Mutating an antibody against MqsR

A tyrosine, followed in its loop by a pair of asparagines, marks one side of the antibody's site on MqsR, a bacterial mRNA interferase. Structures here are computed rather than measured, and so is every verdict on whether a mutation strengthens binding, weakens it or leaves it alone.

Target: MEKNKPHCPLQRVKELISEGRFNMTKTATASAAALDFTEEAVMQELLALNRGEFYKSMTTYNNHKVWQDVYRHASAVGMLYVKLTVIEDVLLVSFKELKNDLS

Starting antibody Fv: VH: QVQLQESGPGLVKPSQTLSLSCTVSGGSISVRSNAWSWIRQYPGKGLEWIGYIIAGRGTIYNPSLKSRITISQHTSENQFSLKLNSVTVADTAVYYCARVQFTDNLTVILDIWGQGTMVTVSS VL: QSVLTQPPSASGSPGQSVTISCTGTSSEVSEDNLVSWYQHHPGKAPKLIISENSIRPSGVPDRFSGSKSGNTASLTVSGLQAEDEAEYYCSSTIGELRVVFGGGTKLTVL

Folding the sequences together gives this model.
């Protein structure tokens, strides 16, 4: 399922990141490392997100109870596809190069 | 090579609080791609997931146990713990700790487990 | 109330194949849910043998295979060996990343 507004307000996401309440999937960790981002550099990019970069919110294919907010983020290394969810803490699900401007 | 080992008392009286620790060796408990879970197995029955704690200290609990559970991370000891309040004989089980990995489909998998510790609740 | 239903037991002779089923019986589990399988020899640590319906972790023999059709996941153990005698549990992720297990299947090698 998809919707055109954030499931978690970006201000709340940034508050959680600033408190150190941040986690990453194994795949997001590997993808960020392949782009030469440290965990701290990833956190700084998430703090730099803005509302205009929000693309969509979507559920997982296998579970329609978990919403993920997608940002198409301009960074110093180019456009990034950033997908995250908030259960208790921020969980970064995707952090990778944006290809074809849509995913 | 990450390894997990449960520790705690084998016998607890009804109405008391069960306290268990899990020691992580061969890796840091603070790795942000991991979470840390407790699971139990009743005598002659199957597995029941209790909950897990993720980096940043967020917790996700089994709703049936949520009111009695506290899972905590103890970074300086490289351990995480389970407290289960107001135990009854129904809480008699082997208790396991496990490492959680989240897949890119947001599936929770338990890829490394401890050996388990038997806890008996007896009056 | 069980969210995932497994047969309580299964058996086979050495060299045969055995299939263990895991069926979602709750509205919390859909045809799209991904199922993992764990092997447990009593007195030892449980071991992940299949993730996300069909993926074998490194070090798991290829005689273990998994599949899913509709609400039913299946674990197949081919070329059955004595050491495969164990309890087998299916598992799924539901709701806001909560974990459920099936009731378990005791596999006996005859």
């Amino acid at each position: 399922m998809e919707k055109n507004k954030p499931h978690c307000p970006l201000q709340r996401v940034k508050e959680l990141i600033s408190e150190g309440r941040f986690n990453m999937t194994k795949t997001a960790t590997a993808s960020a490392a392949a782009l030469d981002f440290t965990e701290e550099a990833v956190m700084q990019e998430l703090l730099a997100l803005n509302r205009g970069e929000f693309y969509k919110s979507m559920t997982t294919y296998n579970n329609h109870k978990v919403w993920q907010d997608v940002y198409r983020h301009a960074s110093a290394v180019g456009m990034l596809y950033v997908k995250l969810t908030v259960i208790e803490d921020v969980l970064l699900v995707s952090f990778k190069e944006l290809k074809n401007d849509l995913s | 090579q990450v390894q997990l080992q449960e520790s705690g008392p084998g016998l607890v009286k009804p109405s008391q609080t069960l306290s268990l620790s899990c020691t992580v060796s061969g890796g840091s408990i603070s790795v942000r791609s991991n979470a840390w879970s407790w699971i139990r197995q009743y005598p002659g029955k199957g597995l029941e997931w209790i909950g897990y704690i993720i980096a940043g200290r967020g917790t996700i609990y089994n709703p049936s146990l949520k009111s009695r559970i506290t899972i905590s991370q103890h970074t300086s000891e490289n351990q995480f713990s389970l407290k289960l309040n107001s135990v009854t004989v129904a809480d008699t089980a082997v208790y396991y700790c496990a490492r959680v990995q989240f897949t890119d489909n947001l599936t929770v998998i338990l890829d490394i487990w401890g050996q388990g510790t038997m806890v008996t609740v007896s009056s | 109330q069980s969210v995932l239903t497994q047969p309580p037991s299964a058996s086979g002779s050495p060299g045969q194949s055995v299939t263990i089923s895991c069926t979602g019986t709750s509205s919390e589990v859909s045809e799209d849910n991904l199922v993992s399988w764990y092997q447990h020899h009593p007195g030892k640590a449980p071991k992940l043998i299949i993730s996300e319906n069909s993926i074998r972790p490194s070090g798991v023999p290829d005689r273990f295979s998994g599949s899913k059709s509709g609400n039913t996941a299946s674990l197949t153990v081919s070329g059955l060996q004595a050491e495969d005698e164990a309890e087998y549990y299916c598992s799924s992720t539901i709701g806001e990343l909560r974990v459920v297990f099936g009731g378990g299947t005791k596999l006996t090698v005859l």

Numbering runs sequentially along each chain. At the start, the light chain meets the target's Tyr61, Asn62 and Asn63, while heavy-chain CDR-H3 rests against neighboring strands. Heavy-chain Arg32 forms a salt bridge with target Glu39. Each design is built on and compared with the parent, the best design so far.

What does light-chain I94S, in CDR-L3, do?

Result: Predicted affinity decreases. Both isoleucine and serine only graze target Asn63, but the hydrogen bonds from the backbones of heavy-chain Asn105 and light-chain Gly95 to target Asn62 and Asn63 disappear. Light-chain Asp32 also stops packing on target Tyr61. The larger, hydrophobic isoleucine may hold nearby loops in place.

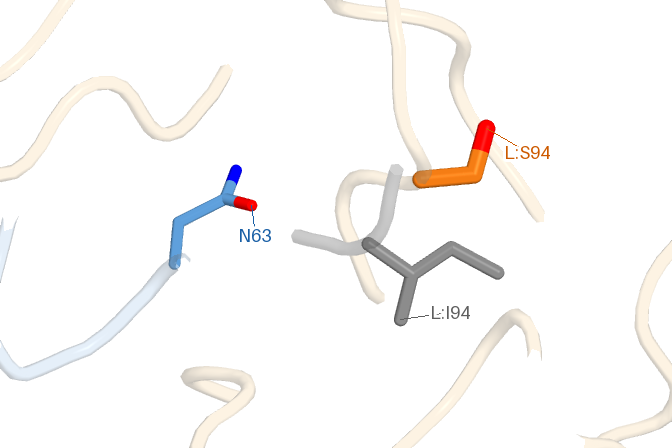
Light-chain I94S near target Asn63, with the old side chain in gray, the new one in orange and the target in blue. These views use one predicted model apiece and draw its polar contacts as dashes; the discussion ignores those that don't recur across predictions.

How does heavy-chain N34Q, in CDR-H1, fare?

Result: It underperforms in silico. Asparagine brushes target Asn23, whereas the longer glutamine finds no stable contact. The backbone of heavy-chain Arg32 also loses its hydrogen bond to Asn23, so the extra length may unsettle the loop.

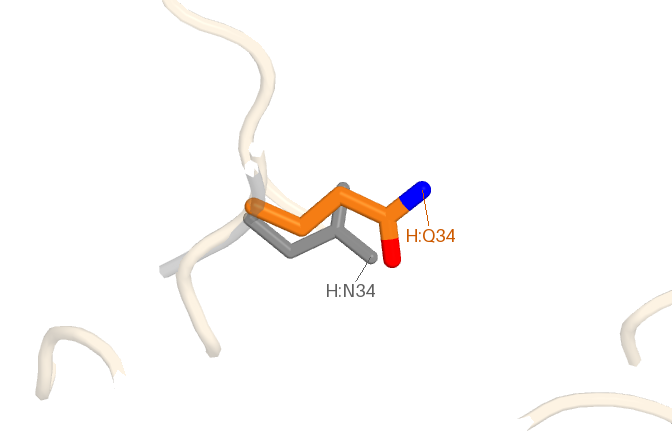
Heavy-chain N34Q, with no target residue near enough to draw.

What happens with light-chain D32L, in CDR-L1?

Result: Predicted affinity is about the same, and the parent stays. Leucine still packs against target Tyr61 but cannot form aspartate's hydrogen bond to it. A new backbone hydrogen bond to target Asn62 may compensate. The bond from heavy-chain Arg32 to target Asn23 is lost here too.

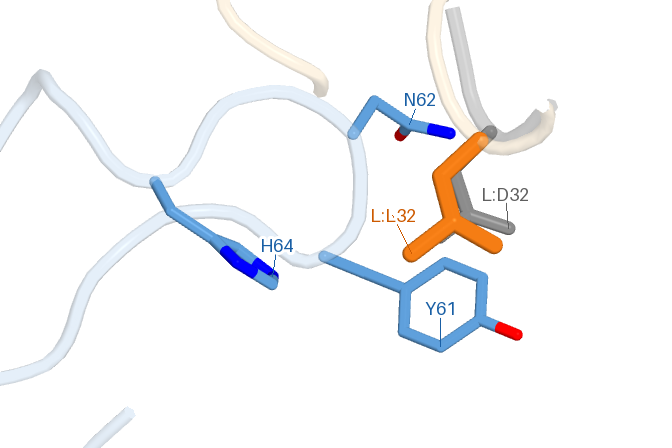
Light-chain D32L beside target Tyr61, Asn62 and His64.

What is the effect of light-chain G95F, in CDR-L3?

Result: It is expected to reduce affinity greatly. The parent's glycine hydrogen-bonds through its backbone to target Asn63. The mutant cannot be placed reliably on the target, so its contacts are unknown. A bulky ring may not fit, or the loop may need glycine's backbone freedom.

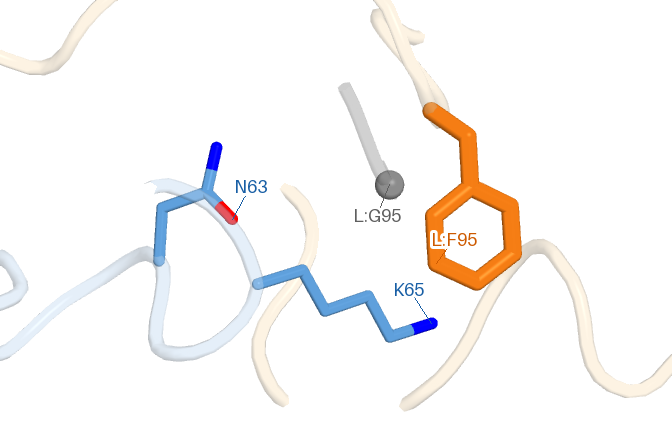
Light-chain G95F with target Asn63 and Lys65.

How does light-chain L34Y, in CDR-L1, compare?

Result: The design is predicted to bind more weakly. Tyrosine packs against target Asn62 as leucine does, and light-chain Asn33 even gains a hydrogen bond to that residue's backbone. The contacts do not explain the decline.

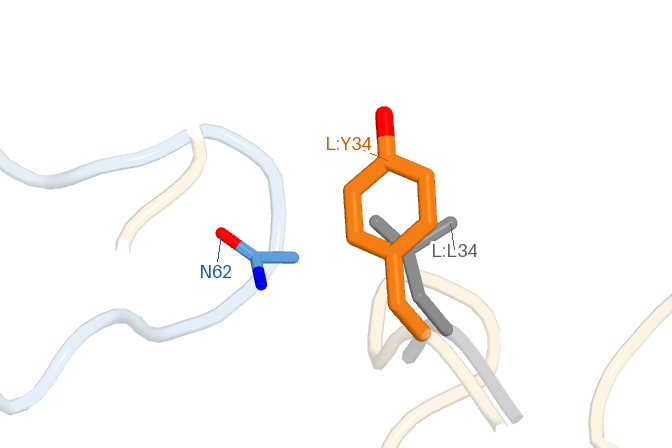
Light-chain L34Y next to target Asn62.

What follows from heavy-chain S33D, in CDR-H1?

Result: The mutation is computed to be highly unfavorable. Serine lies lightly against target Asn23 through Lys26, and Thr29. With aspartate, no trustworthy binding arrangement emerges. Despite the nearby lysine, this spot may be too enclosed for a larger, charged group that must shed its water.

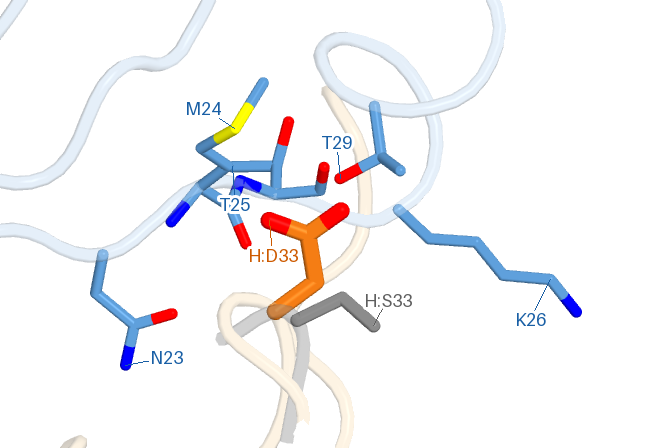
Heavy-chain S33D laid onto the parent's pose, with target Asn23, Met24, Thr25, Lys26 and Thr29.

What does light-chain N33R, in CDR-L1, change?

Result: Predicted affinity holds roughly steady, and the parent is kept. Arginine, like asparagine, only skims target Asn62, so its length and charge find no evident partner. Light-chain Asp32 loses its packing on target Tyr61 at no apparent net cost.

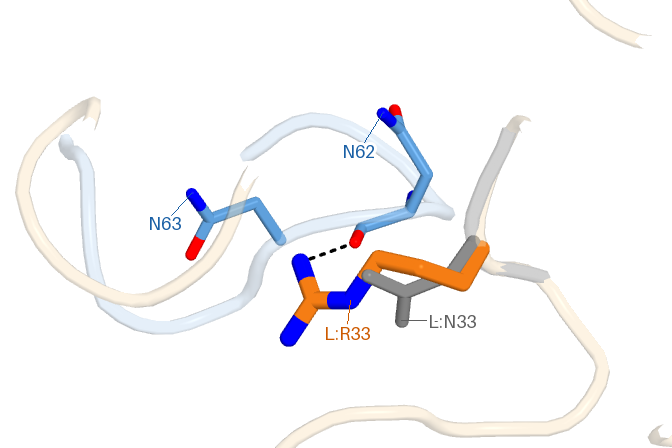
Light-chain N33R near target Asn62 and Asn63.

How does light-chain D32N fare?

Result: Predicted affinity increases, and this design becomes the parent. Asparagine keeps both the hydrogen bond and the packing with target Tyr61. Since leucine made little difference, the benefit may come from dropping the charge while keeping a polar group of similar shape. The bond from heavy-chain Arg32 to target Asn23 is again lost, so it appears dispensable.

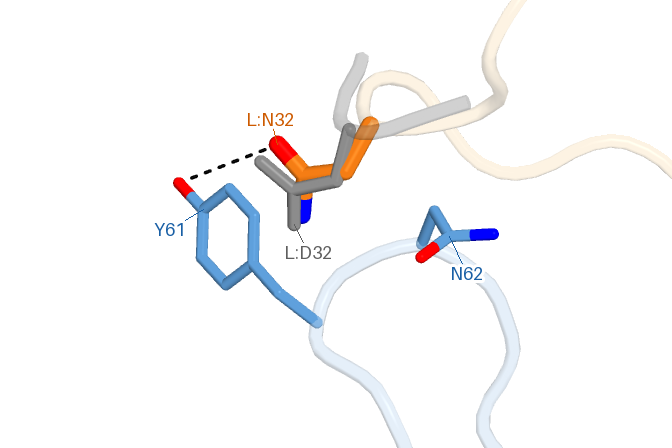
Light-chain D32N beside target Tyr61 and Asn62.

What happens with light-chain L34K?

Result: It is expected to reduce affinity. Leucine's packing on target Asn62 dwindles to a glancing contact with the flexible, charged lysine. Light-chain Asn33 gains a hydrogen bond to the Asn62 backbone, but as with tyrosine, that does not appear to be enough.

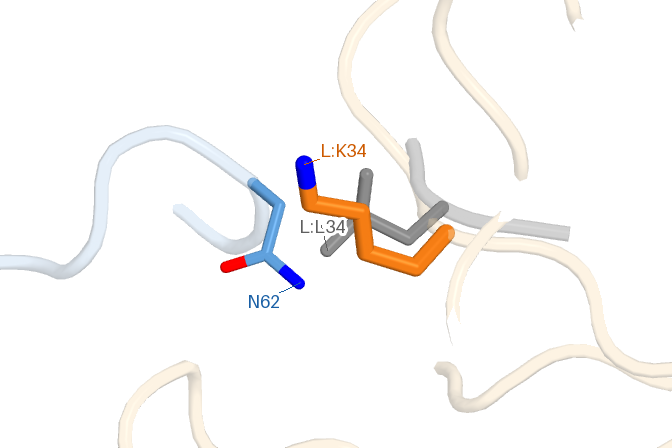
Light-chain L34K next to target Asn62.

What is the effect of heavy-chain F102Y, in CDR-H3?

Result: The design outperforms the parent in silico and replaces it. Tyrosine preserves the ring's packing against target Leu91, and its hydroxyl shows no hydrogen bond to the target. Elsewhere, heavy-chain Ser33 now packs on target Lys26 and light-chain Leu97 on target Val66, although heavy-chain Arg99 comes close to the like-charged Lys26. The gain may reflect a better seating of the whole interface.

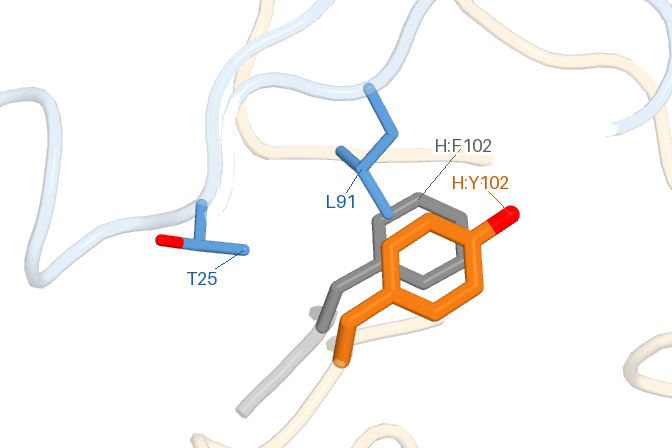
Heavy-chain F102Y with target Thr25 and Leu91.

How does light-chain L34M compare?

Result: Predicted affinity decreases. Methionine retains the packing on target Asn62, and heavy-chain Thr107 adds a hydrogen bond to the same residue. These contacts offer no explanation, though an unbranched chain may fit less snugly than leucine.

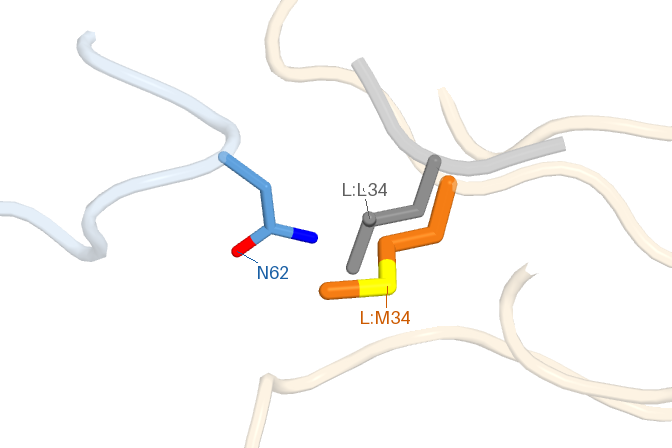
Light-chain L34M next to target Asn62.

What does light-chain N33D do?

Result: The mutation is computed to be unfavorable. Aspartate makes the same faint contact with target Asn62 as asparagine. Because the shapes are alike and arginine was tolerated, negative charge is a plausible cause, though no contact shows this.

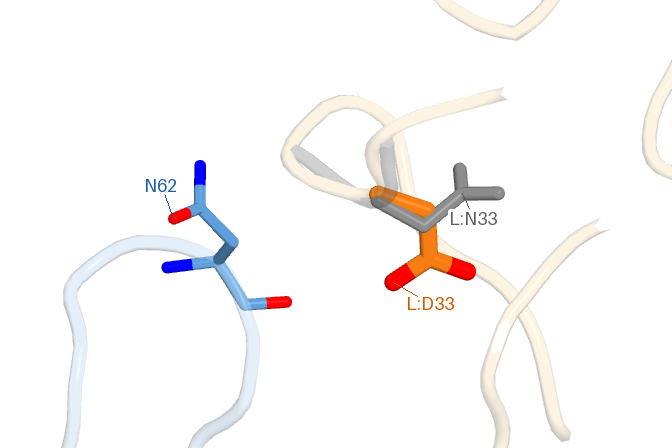
Light-chain N33D near target Asn62.

What follows from heavy-chain G56S, in CDR-H2?

Result: The design is predicted to bind more tightly and becomes the parent. Glycine only brushes target Gly20, Arg21, Phe22 and Asp89. Serine packs against Arg21, hydrogen-bonds through its side chain to Asn23 and Asp89, and bonds to Asn23 through its backbone as well. A small hydroxyl, able to both donate and accept hydrogen bonds, seems well suited to linking these separate stretches of the target.

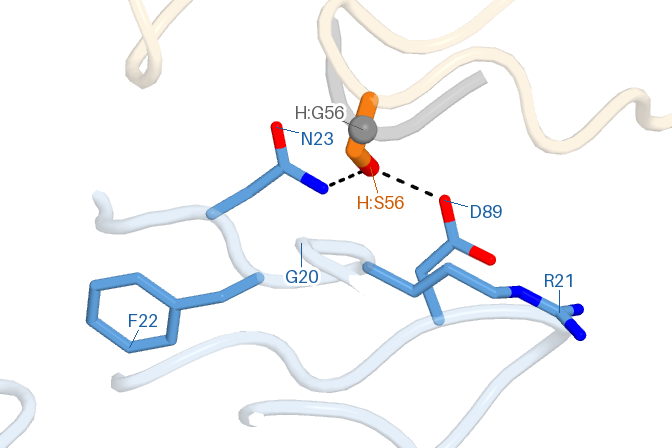
Heavy-chain G56S among target Gly20, Arg21, Phe22, Asn23 and Asp89.

What does light-chain N33G change?

Result: Predicted affinity is essentially unchanged, so asparagine stays. The slight contact with target Asn62 persists without a side chain, suggesting that asparagine's amide contributes little.

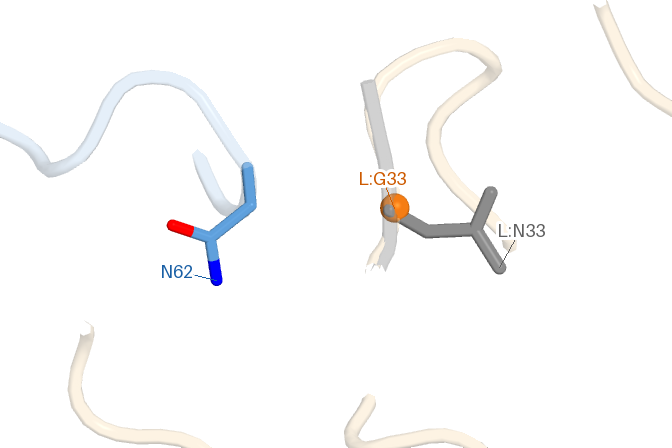
Light-chain N33G near target Asn62.

How does light-chain L34I fare?

Result: It performs about as well as the parent in silico and is not carried forward. Isoleucine packs on target Asn62 just as leucine does. Set beside tyrosine, lysine and methionine, this suggests a preference for a compact, branched, nonpolar side chain.

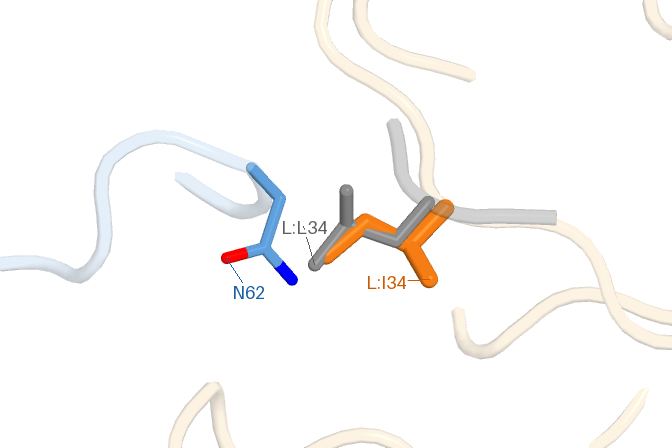
Light-chain L34I next to target Asn62.

What happens with heavy-chain D104S, in CDR-H3?

Result: The design is predicted to bind more weakly. In the parent, aspartate packs against target Thr27 and hydrogen-bonds to it. Serine loses both interactions and only grazes target Thr27 and Val93. It is probably too short to replace the carboxylate.

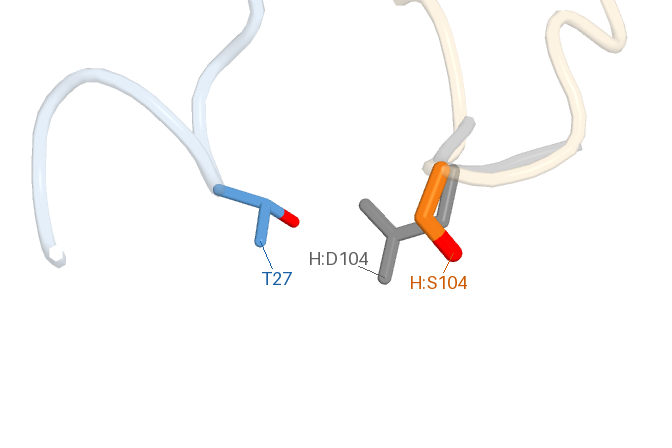
Heavy-chain D104S beside target Thr27.

The best design overall carries light-chain D32N with heavy-chain F102Y and G56S. Its predicted affinity is far higher than that of the starting antibody, and its interface is modelled with confidence.

Final antibody Fv: VH: QVQLQESGPGLVKPSQTLSLSCTVSGGSISVRSNAWSWIRQYPGKGLEWIGYIIASRGTIYNPSLKSRITISQHTSENQFSLKLNSVTVADTAVYYCARVQYTDNLTVILDIWGQGTMVTVSS VL: QSVLTQPPSASGSPGQSVTISCTGTSSEVSENNLVSWYQHHPGKAPKLIISENSIRPSGVPDRFSGSKSGNTASLTVSGLQAEDEAEYYCSSTIGELRVVFGGGTKLTVL

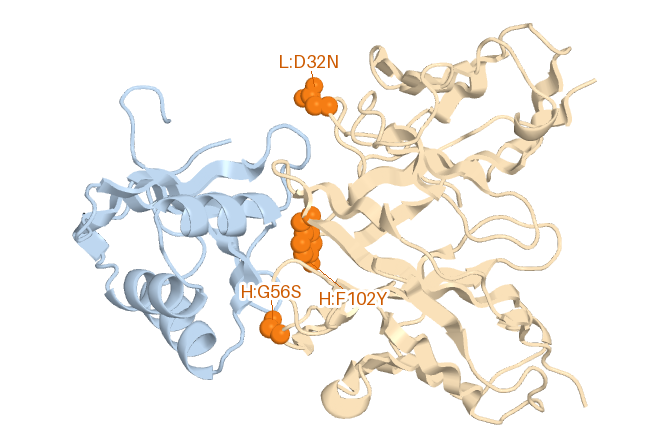
The final complex, with the target in pale blue, the antibody in pale orange and the side chains that differ from the start as orange spheres.

What does MqsR want from a binder? Around target Asn23, the predictions favor small polar side chains: heavy-chain Ser56 to link Asn23 with Asp89, and heavy-chain Ser33 against Lys26. They also favor heavy-chain Asp104 for its bond to target Thr27, and heavy-chain Tyr102 as the ring on target Leu91.

Along the target's tyrosine loop, the predictions favor neutral light-chain Asn32 against Tyr61, although the final model keeps only the packing and not the hydrogen bond. They favor leucine or isoleucine at light-chain position 34 against target Asn62, and retaining light-chain Ile94 and Gly95 beside target Asn63.

Other positions carry the modelled interface but are untested by mutation. Heavy-chain Arg32 pairs with target Glu39, and heavy-chain Leu106 covers target Thr60, Gln68 and Val93. Light-chain Leu97 packs on target Val66 and Ile87. The backbones of heavy-chain Gly58 and Asn105 bond to target Asp89 and Asn62, respectively.

The predictions argue most strongly against a bulky ring at light-chain 95 and aspartate at heavy-chain 33. They also disfavor aspartate at the otherwise tolerant light-chain 33, glutamine at heavy-chain 34, serine at light-chain 94 or heavy-chain 104, and long or aromatic side chains at light-chain 34, even when these bring an extra hydrogen bond nearby.